Scientist: The target is the bacterial large ribosomal subunit protein bL17: MRHQVVPRKFGRSSPHRQAMFRNMVTALLTKEKCETTVQKAKDVKRLTERLITMARNDNLHTRRQAYSYVKDKAAVAKLFKEIGPRYLERKGGYARVVRTRFRNGDAAEMATIELIK

The starting nanobody, numbered sequentially, is: QVQLVESGGGLVQAGGSLRLSCAASGSLSIFGIMGWYRQAPGKERELVAAINIGSGSAYYADSVKGRFTISRDNAKNTVYLQMNSLKPEDTAVYYCAARRRNSDLVYWGQGTQVTVSS

This is the structural model for those sequences.
Amino acid sequence: MRHQVVPRKFGRSSPHRQAMFRNMVTALLTKEKCETTVQKAKDVKRLTERLITMARNDNLHTRRQAYSYVKDKAAVAKLFKEIGPRYLERKGGYARVVRTRFRNGDAAEMATIELIK
Amino acid sequence: QVQLVESGGGLVQAGGSLRLSCAASGSLSIFGIMGWYRQAPGKERELVAAINIGSGSAYYADSVKGRFTISRDNAKNTVYLQMNSLKPEDTAVYYCAARRRNSDLVYWGQGTQVTVSS
């Protein structure tokens, strides 16, 4: 998977939106848990699961692909050294979205994303 | 058909060491990740250690970090688990597992018993 071939939609694939998702994916890989709105959590889950699938085949190409998206060296290192191998037996579903609450101001439905372990 | 054969299990005193071997019937290069699971009586099978075949990067469960070392020898198509400072809690059947590259297909060995007496 290369970042250049990732499907895009107007507004959802803008540079600002891509940077937002990159930051949330990086946080999820680092902390293994984060909170956001339900719809963003679902998107972060899909993106993170693709990176974990990539990390199960650690080589120069997959490391470069992961780093092109996740700019944080420590997060990429953790992805390949710890997270990928952890799921040797597991066939996908590496993250879980759990609905938690409604946010005050705009009443957005919130969820926690966490890596399965 | 790929076969994984474990060896090196046995009975050992607490504080002792064992080295498990997992020989593959073919090249390790067809695998992305290989590793060791263990299952004690009445417990669920758990991942102990895994190694990424391409890079050699290794993962360890928290319960074995600093005591166990996983390694590979591509020329011998074999993955090893060096187990040091063994504890009675390490007693289990140890299974070699390997995931085929870019696939959900996982191969399993028959298992080898490791027993650590106190």

How does it sit?

Colleague: The structures and every shift in binding here come from computation, not measurement. The nanobody covers two target loops and their adjoining helices. Its CDR2 meets the target's Asp58 and the Lys81 to Arg86 stretch, CDR1 rests against Arg56, Pro85 and Leu88, and CDR3 reaches Arg56, Asn57, Leu88 and Lys91. Framework residues surround the target's Glu89, with Arg45 forming a salt bridge.

Scientist: Taking that as the baseline, and always substituting in the nanobody, what does p.Arg99Thr in CDR3 do?

Colleague: It scores far below the baseline. Despite the like charge of the target's Arg56 nearby, Arg99 lies against Arg56 and Leu88 and hydrogen-bonds to the backbone of Leu88 and Arg90. Threonine probably cannot reach, and the mutant has no reliable docking.

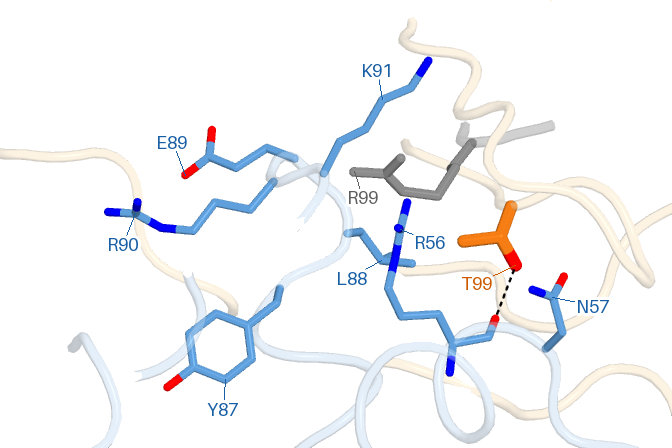
p.Arg99Thr near target Arg56, Leu88 and Arg90, with the old side chain gray, the new orange and target residues blue. Throughout, dashed lines are the polar contacts of just the one model drawn; the text follows the consensus of the predictions, so the two can differ.

Scientist: What about p.Ala50Glu, p.Ser55Arg and p.Ala58Gln in CDR2?

Colleague: Together they are predicted to diminish binding sharply. In the baseline, Ala50 touches the target's Pro85, Ser55 hydrogen-bonds to Asp58, and Ala58 grazes Lys81. Larger side chains may crowd this face, but the mutant's placement is too uncertain to tell.

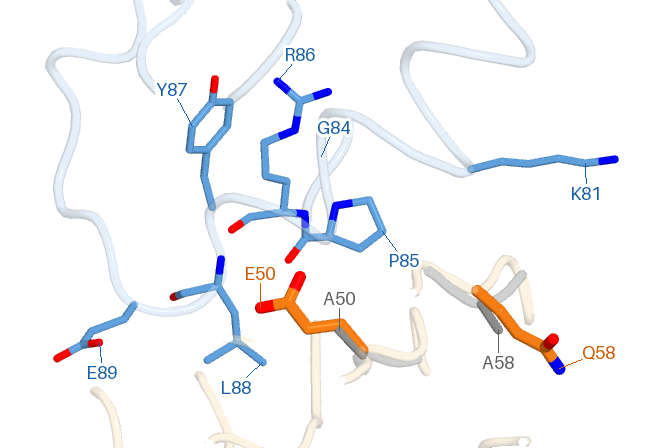
p.Ala50Glu and p.Ala58Gln overlaid on the baseline pose, near target Lys81 and Pro85.

Scientist: And p.Ser57Tyr with p.Tyr59Glu, also in CDR2?

Colleague: That mutant is much less likely to bind, by the model, and finds no settled position. Ser57 meets the target's Lys81, while Tyr59 spreads across Glu82, Pro85 and Arg86. Glutamate would give up that broad surface and might repel Glu82, though either substitution could be responsible.

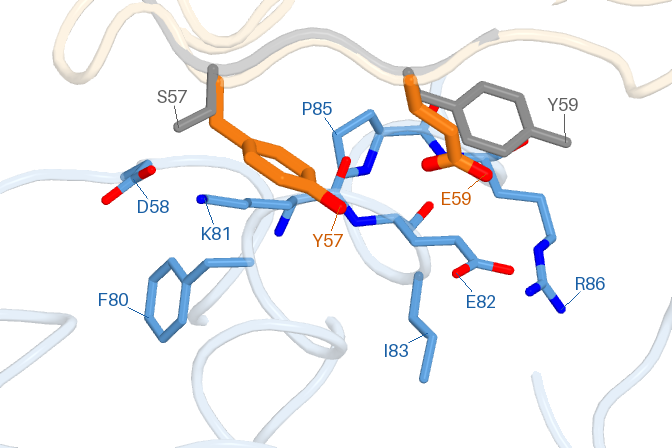
p.Ser57Tyr and p.Tyr59Glu overlaid on the baseline pose, near target Lys81, Glu82 and Arg86.

Scientist: Suppose we make p.Arg99Lys?

Colleague: It scores far lower, with no dependable pose. Lysine keeps the charge but lacks arginine's flat guanidinium group, which can donate several hydrogen bonds at once. That geometry seems to matter against the target's backbone.

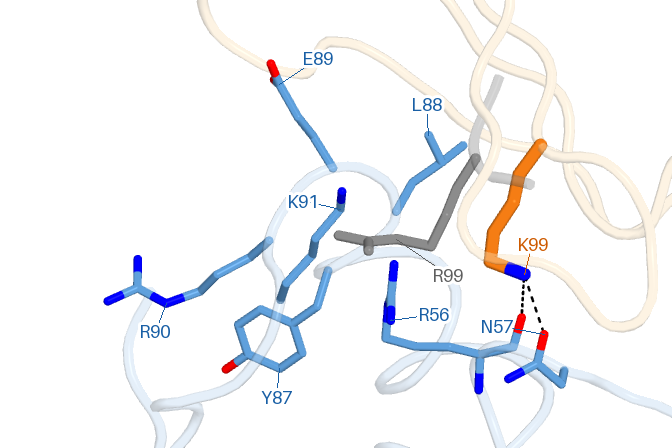
p.Arg99Lys near target Arg56, Leu88 and Arg90.

Scientist: How does p.Ala50Asn with p.Arg99Tyr fare?

Colleague: Predicted binding falls steeply, and the docking is unresolved. Tyrosine is unlikely to reproduce Arg99's backbone bonds, and asparagine puts a polar group against the target's Pro85. Their effects cannot be separated.

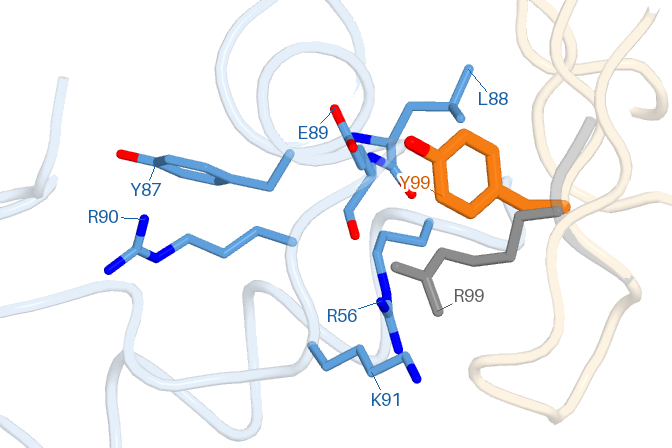
p.Arg99Tyr overlaid on the baseline pose, near target Arg56 and Leu88.

Scientist: What of p.Asn52Ser in CDR2, with p.Arg101Met and p.Asn102Tyr in CDR3?

Colleague: This mutant scores above the baseline and replaces it. Ser52 hydrogen-bonds to the target's Asp58, whose backbone Asn52 had bonded, though Ser55 loses some contact there. Met101 rests against Asn57, which arginine only skimmed. Tyr102 keeps its backbone bond to Asn57, trades asparagine's side-chain bond for close contact, and adds a hydrogen bond to Asn59. Fuller coverage of this loop may explain the gain, but the credit is shared.

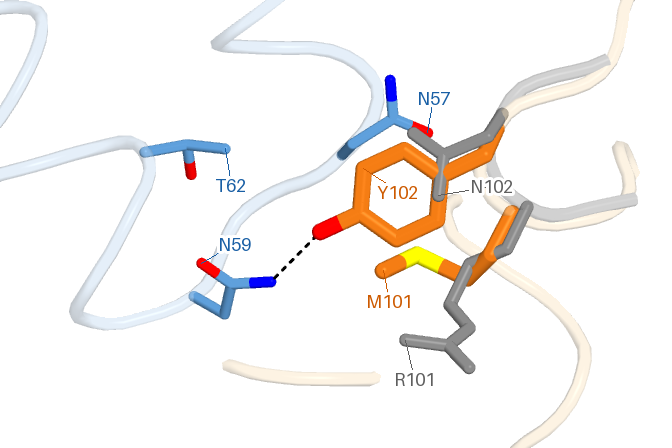
p.Arg101Met and p.Asn102Tyr near target Asn57, Asn59 and Thr62.

Scientist: From there, what about p.Gly32Ile in CDR1, p.Tyr59Asn and p.Asp104Gln in CDR3?

Colleague: By the model, binding becomes far less likely. In this baseline, Gly32 brushes the target's Arg56, Asp104 forms a salt bridge with Arg56 and touches Lys91, and Tyr59 covers Glu82 and Arg86. Losing both charge and ring could be costly, but no trustworthy pose emerges to check.

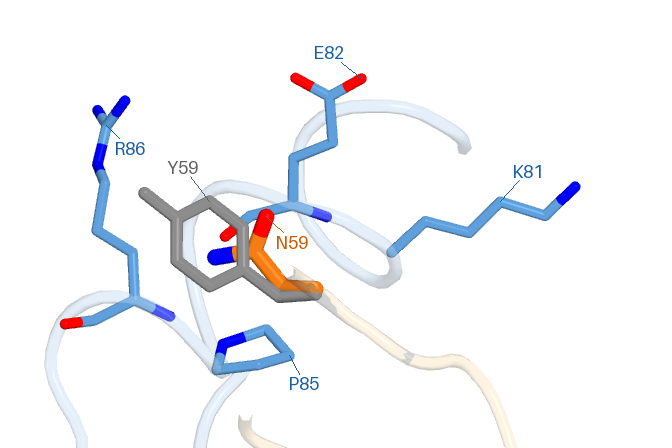
p.Tyr59Asn overlaid on the baseline pose, near target Glu82 and Arg86.

Scientist: And p.Gly32Tyr with p.Tyr59Gln?

Colleague: The pair scores far below the baseline, without a credible docking. It puts a bulky ring where glycine sits near the target's Arg56 and removes one from Glu82 and Arg86. Either might hurt.

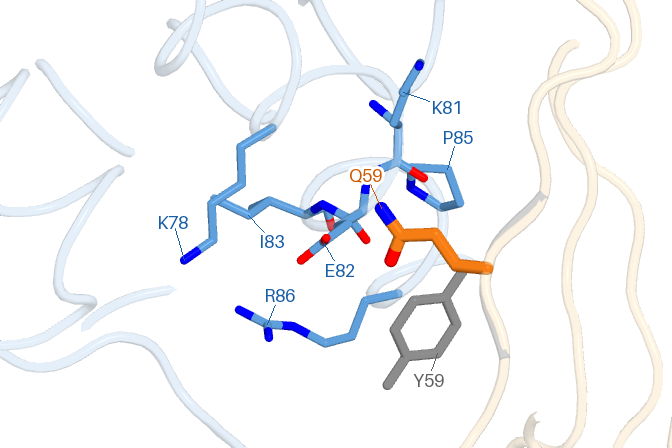
p.Tyr59Gln overlaid on the baseline pose, near target Glu82 and Arg86.

Scientist: What does p.Ser52Leu do?

Colleague: It is predicted to diminish binding. Leucine touches the target's Asp58, Phe80 and Pro85 but cannot make serine's hydrogen bond to Asp58. The nanobody's Ala50 and Ser57 also lose hold of Pro85 and Lys81. The added nonpolar contact apparently fails to repay those losses.

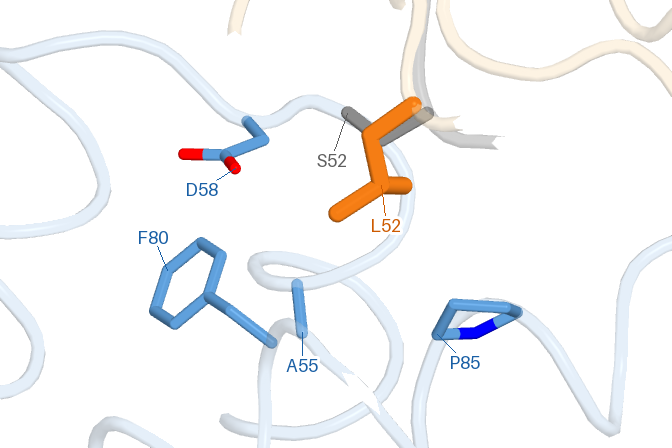
p.Ser52Leu near target Asp58, Phe80 and Pro85.

Scientist: How about p.Arg99Met?

Colleague: It is far less likely to bind, by the model, and cannot be placed reliably. Methionine is long and would ease any repulsion from the target's Arg56, but its side chain donates no hydrogen bonds. Length alone seems insufficient.

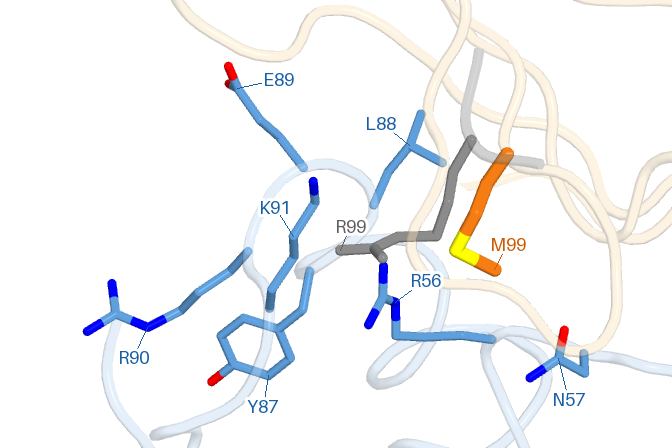
p.Arg99Met near target Arg56, Leu88 and Arg90.

Scientist: And p.Gly35Tyr, at the end of CDR1, with p.Arg99Tyr?

Colleague: That scores far lower, with its position left uncertain. Gly35 lies just within reach of the target's Leu88, so a ring might crowd it, although losing Arg99 could suffice.

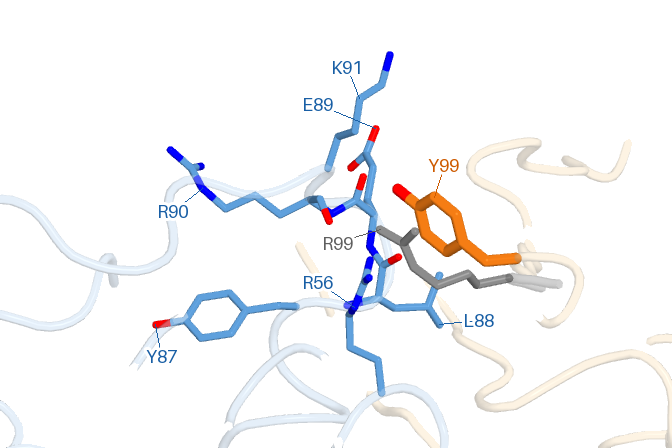
p.Arg99Tyr overlaid on the baseline pose, near target Leu88 and Arg90.

Scientist: What happens with p.Gly35Ala and, in CDR3, p.Val106Thr?

Colleague: They are predicted to diminish binding greatly, leaving no convincing pose. Both original residues only skim the target's Leu88, and Val106 also Glu89. Such light contacts do not explain the drop.

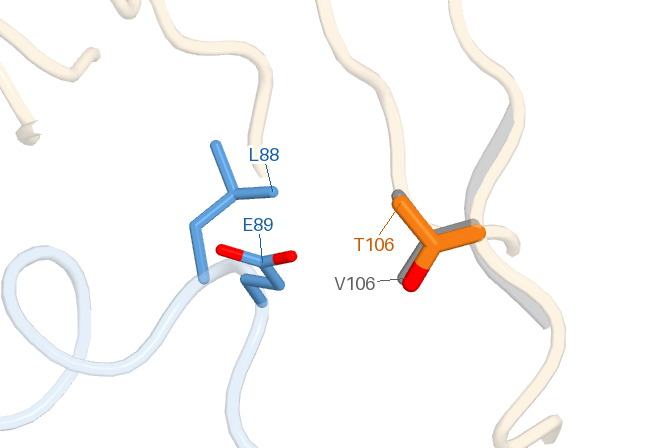
p.Val106Thr overlaid on the baseline pose, near target Leu88 and Glu89.

Scientist: What about p.Ser52Pro, p.Tyr59Phe and, in CDR3, p.Ser103Ala?

Colleague: The mutant scores far below the baseline, and its docking is doubtful. Each substitution removes a hydroxyl: one bonded to the target's Asp58, one on the ring over Glu82 and Arg86, and one on a residue grazing Arg56. Proline may also distort CDR2, but no cause is isolated.

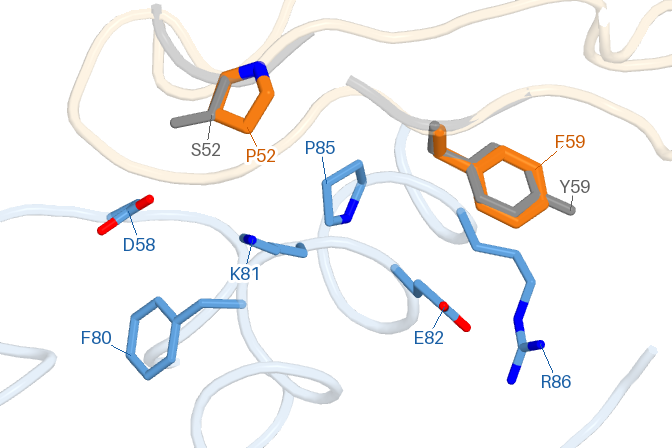
p.Ser52Pro and p.Tyr59Phe overlaid on the baseline pose, near target Asp58, Glu82 and Arg86.

Scientist: And p.Tyr59Gln alone?

Colleague: It makes binding less likely, by the model. Glutamine keeps contact with the target's Arg86 but loses Glu82, suggesting that tyrosine's breadth helps span them. The drop is smaller than when p.Gly32Tyr accompanies it, so that substitution probably adds its own cost.

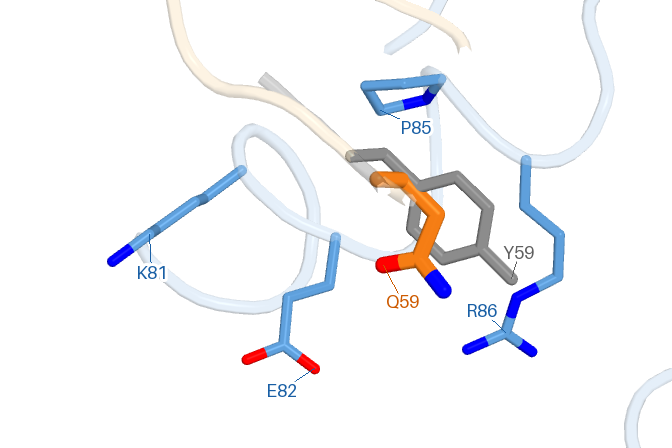
p.Tyr59Gln near target Glu82 and Arg86.

Scientist: What of p.Ser52Asn with p.Asp104Gln?

Colleague: The combination scores below the baseline. Asn52 touches the target's Asp58 without serine's hydrogen bond. Gln104 reduces the Arg56 salt bridge to a neutral hydrogen bond and leaves Lys91, while Met101 slips off Asn57. An acid plausibly suits those basic neighbors better, though both substitutions may contribute.

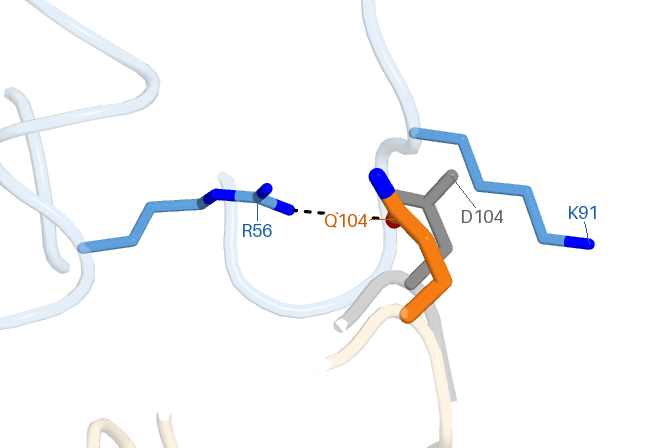
p.Asp104Gln near target Arg56 and Lys91.

Scientist: How does p.Gly32Ala do?

Colleague: It is predicted to boost binding and becomes the baseline. Alanine only brushes the target's Arg56 and Asn57. Elsewhere, the nanobody's Tyr37 gains contact with Leu88 and Val106 with Glu89, while Ile33, Ala50 and Ser57 lose Arg56, Pro85 and Lys81, respectively. The contacts give no clear explanation; a small methyl group may steady CDR1 without crowding it.

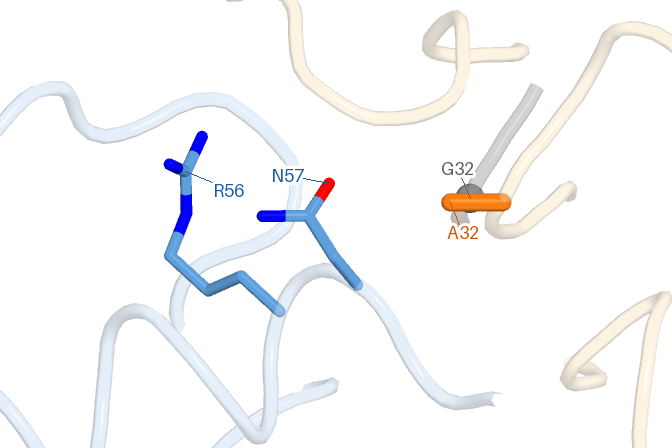
p.Gly32Ala near target Arg56 and Asn57.

Scientist: And p.Gly54Leu with p.Ser55Val in CDR2?

Colleague: This mutant is more likely to bind, by the model, so both carry forward. Val55 gives up serine's current hydrogen bonds to the target's Asp58 and Arg63 and nestles against Asp58 and Asn59. Leu54 skims that pair, where glycine skimmed only Asp58. A closer fit may outweigh the lost bonds, though neither substitution is assessed alone.

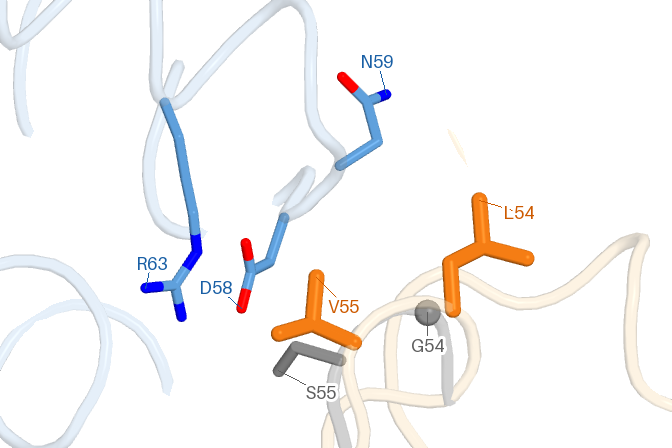
p.Gly54Leu and p.Ser55Val near target Asp58, Asn59 and Arg63.

Scientist: What about p.Arg99Leu, p.Met101Arg and p.Asp104Ser?

Colleague: They score far below the baseline. Leu99 still touches the target's Arg56 and Leu88, but loses the bonds arginine now makes to their backbones and to Asn57. Arg101 hardly reaches Asn57, and Ser104 keeps Lys91 but loses the Arg56 salt bridge. Nearby, Ile33 shifts from Pro85 to Arg56, Val106 gains Leu88 and Tyr102 leaves Thr62. The lost polar network is the likeliest cause.

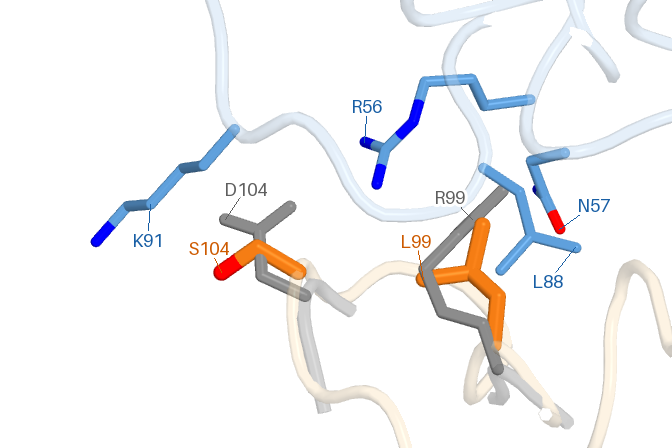
p.Arg99Leu and p.Asp104Ser near target Arg56, Asn57, Leu88 and Lys91.

Scientist: Which design comes out best?

Colleague: The one carrying p.Gly32Ala, p.Asn52Ser, p.Gly54Leu, p.Ser55Val, p.Arg101Met and p.Asn102Tyr. It scores far above the start, with a confidently predicted interface: QVQLVESGGGLVQAGGSLRLSCAASGSLSIFAIMGWYRQAPGKERELVAAISILVGSAYYADSVKGRFTISRDNAKNTVYLQMNSLKPEDTAVYYCAARRMYSDLVYWGQGTQVTVSS

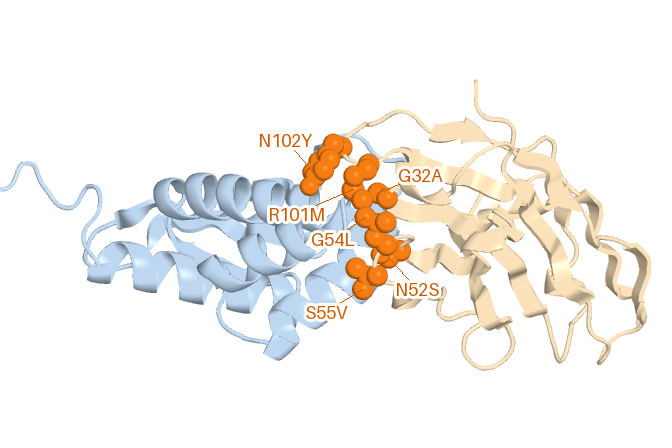
The final complex, with the target pale blue, the nanobody pale orange and side chains differing from the start as orange spheres.

Scientist: So what does this target want from a binder?

Colleague: The predictions favor arginine at nanobody position 99, bonding to the target's backbone, with Asp104 beside it pairing with Arg56. Against the target's Asn57 to Asn59 loop, they favor a small hydrogen-bonding residue at 52 and close-fitting surface from Val55, Met101 and Tyr102, supported only as parts of combinations. They also favor tyrosine at 59 against the Glu82 helix and a small alanine at 32. Ile33 and Tyr37 cover the target's Leu88, and Arg45, Val106 and Trp108 surround Glu89, though of these only Val106 is varied. The predictions argue against replacing Arg99, even with lysine, or putting leucine at 52. More tentatively, they discourage neutralizing Asp104, adding bulk at 32, or enlarging 35 and 50.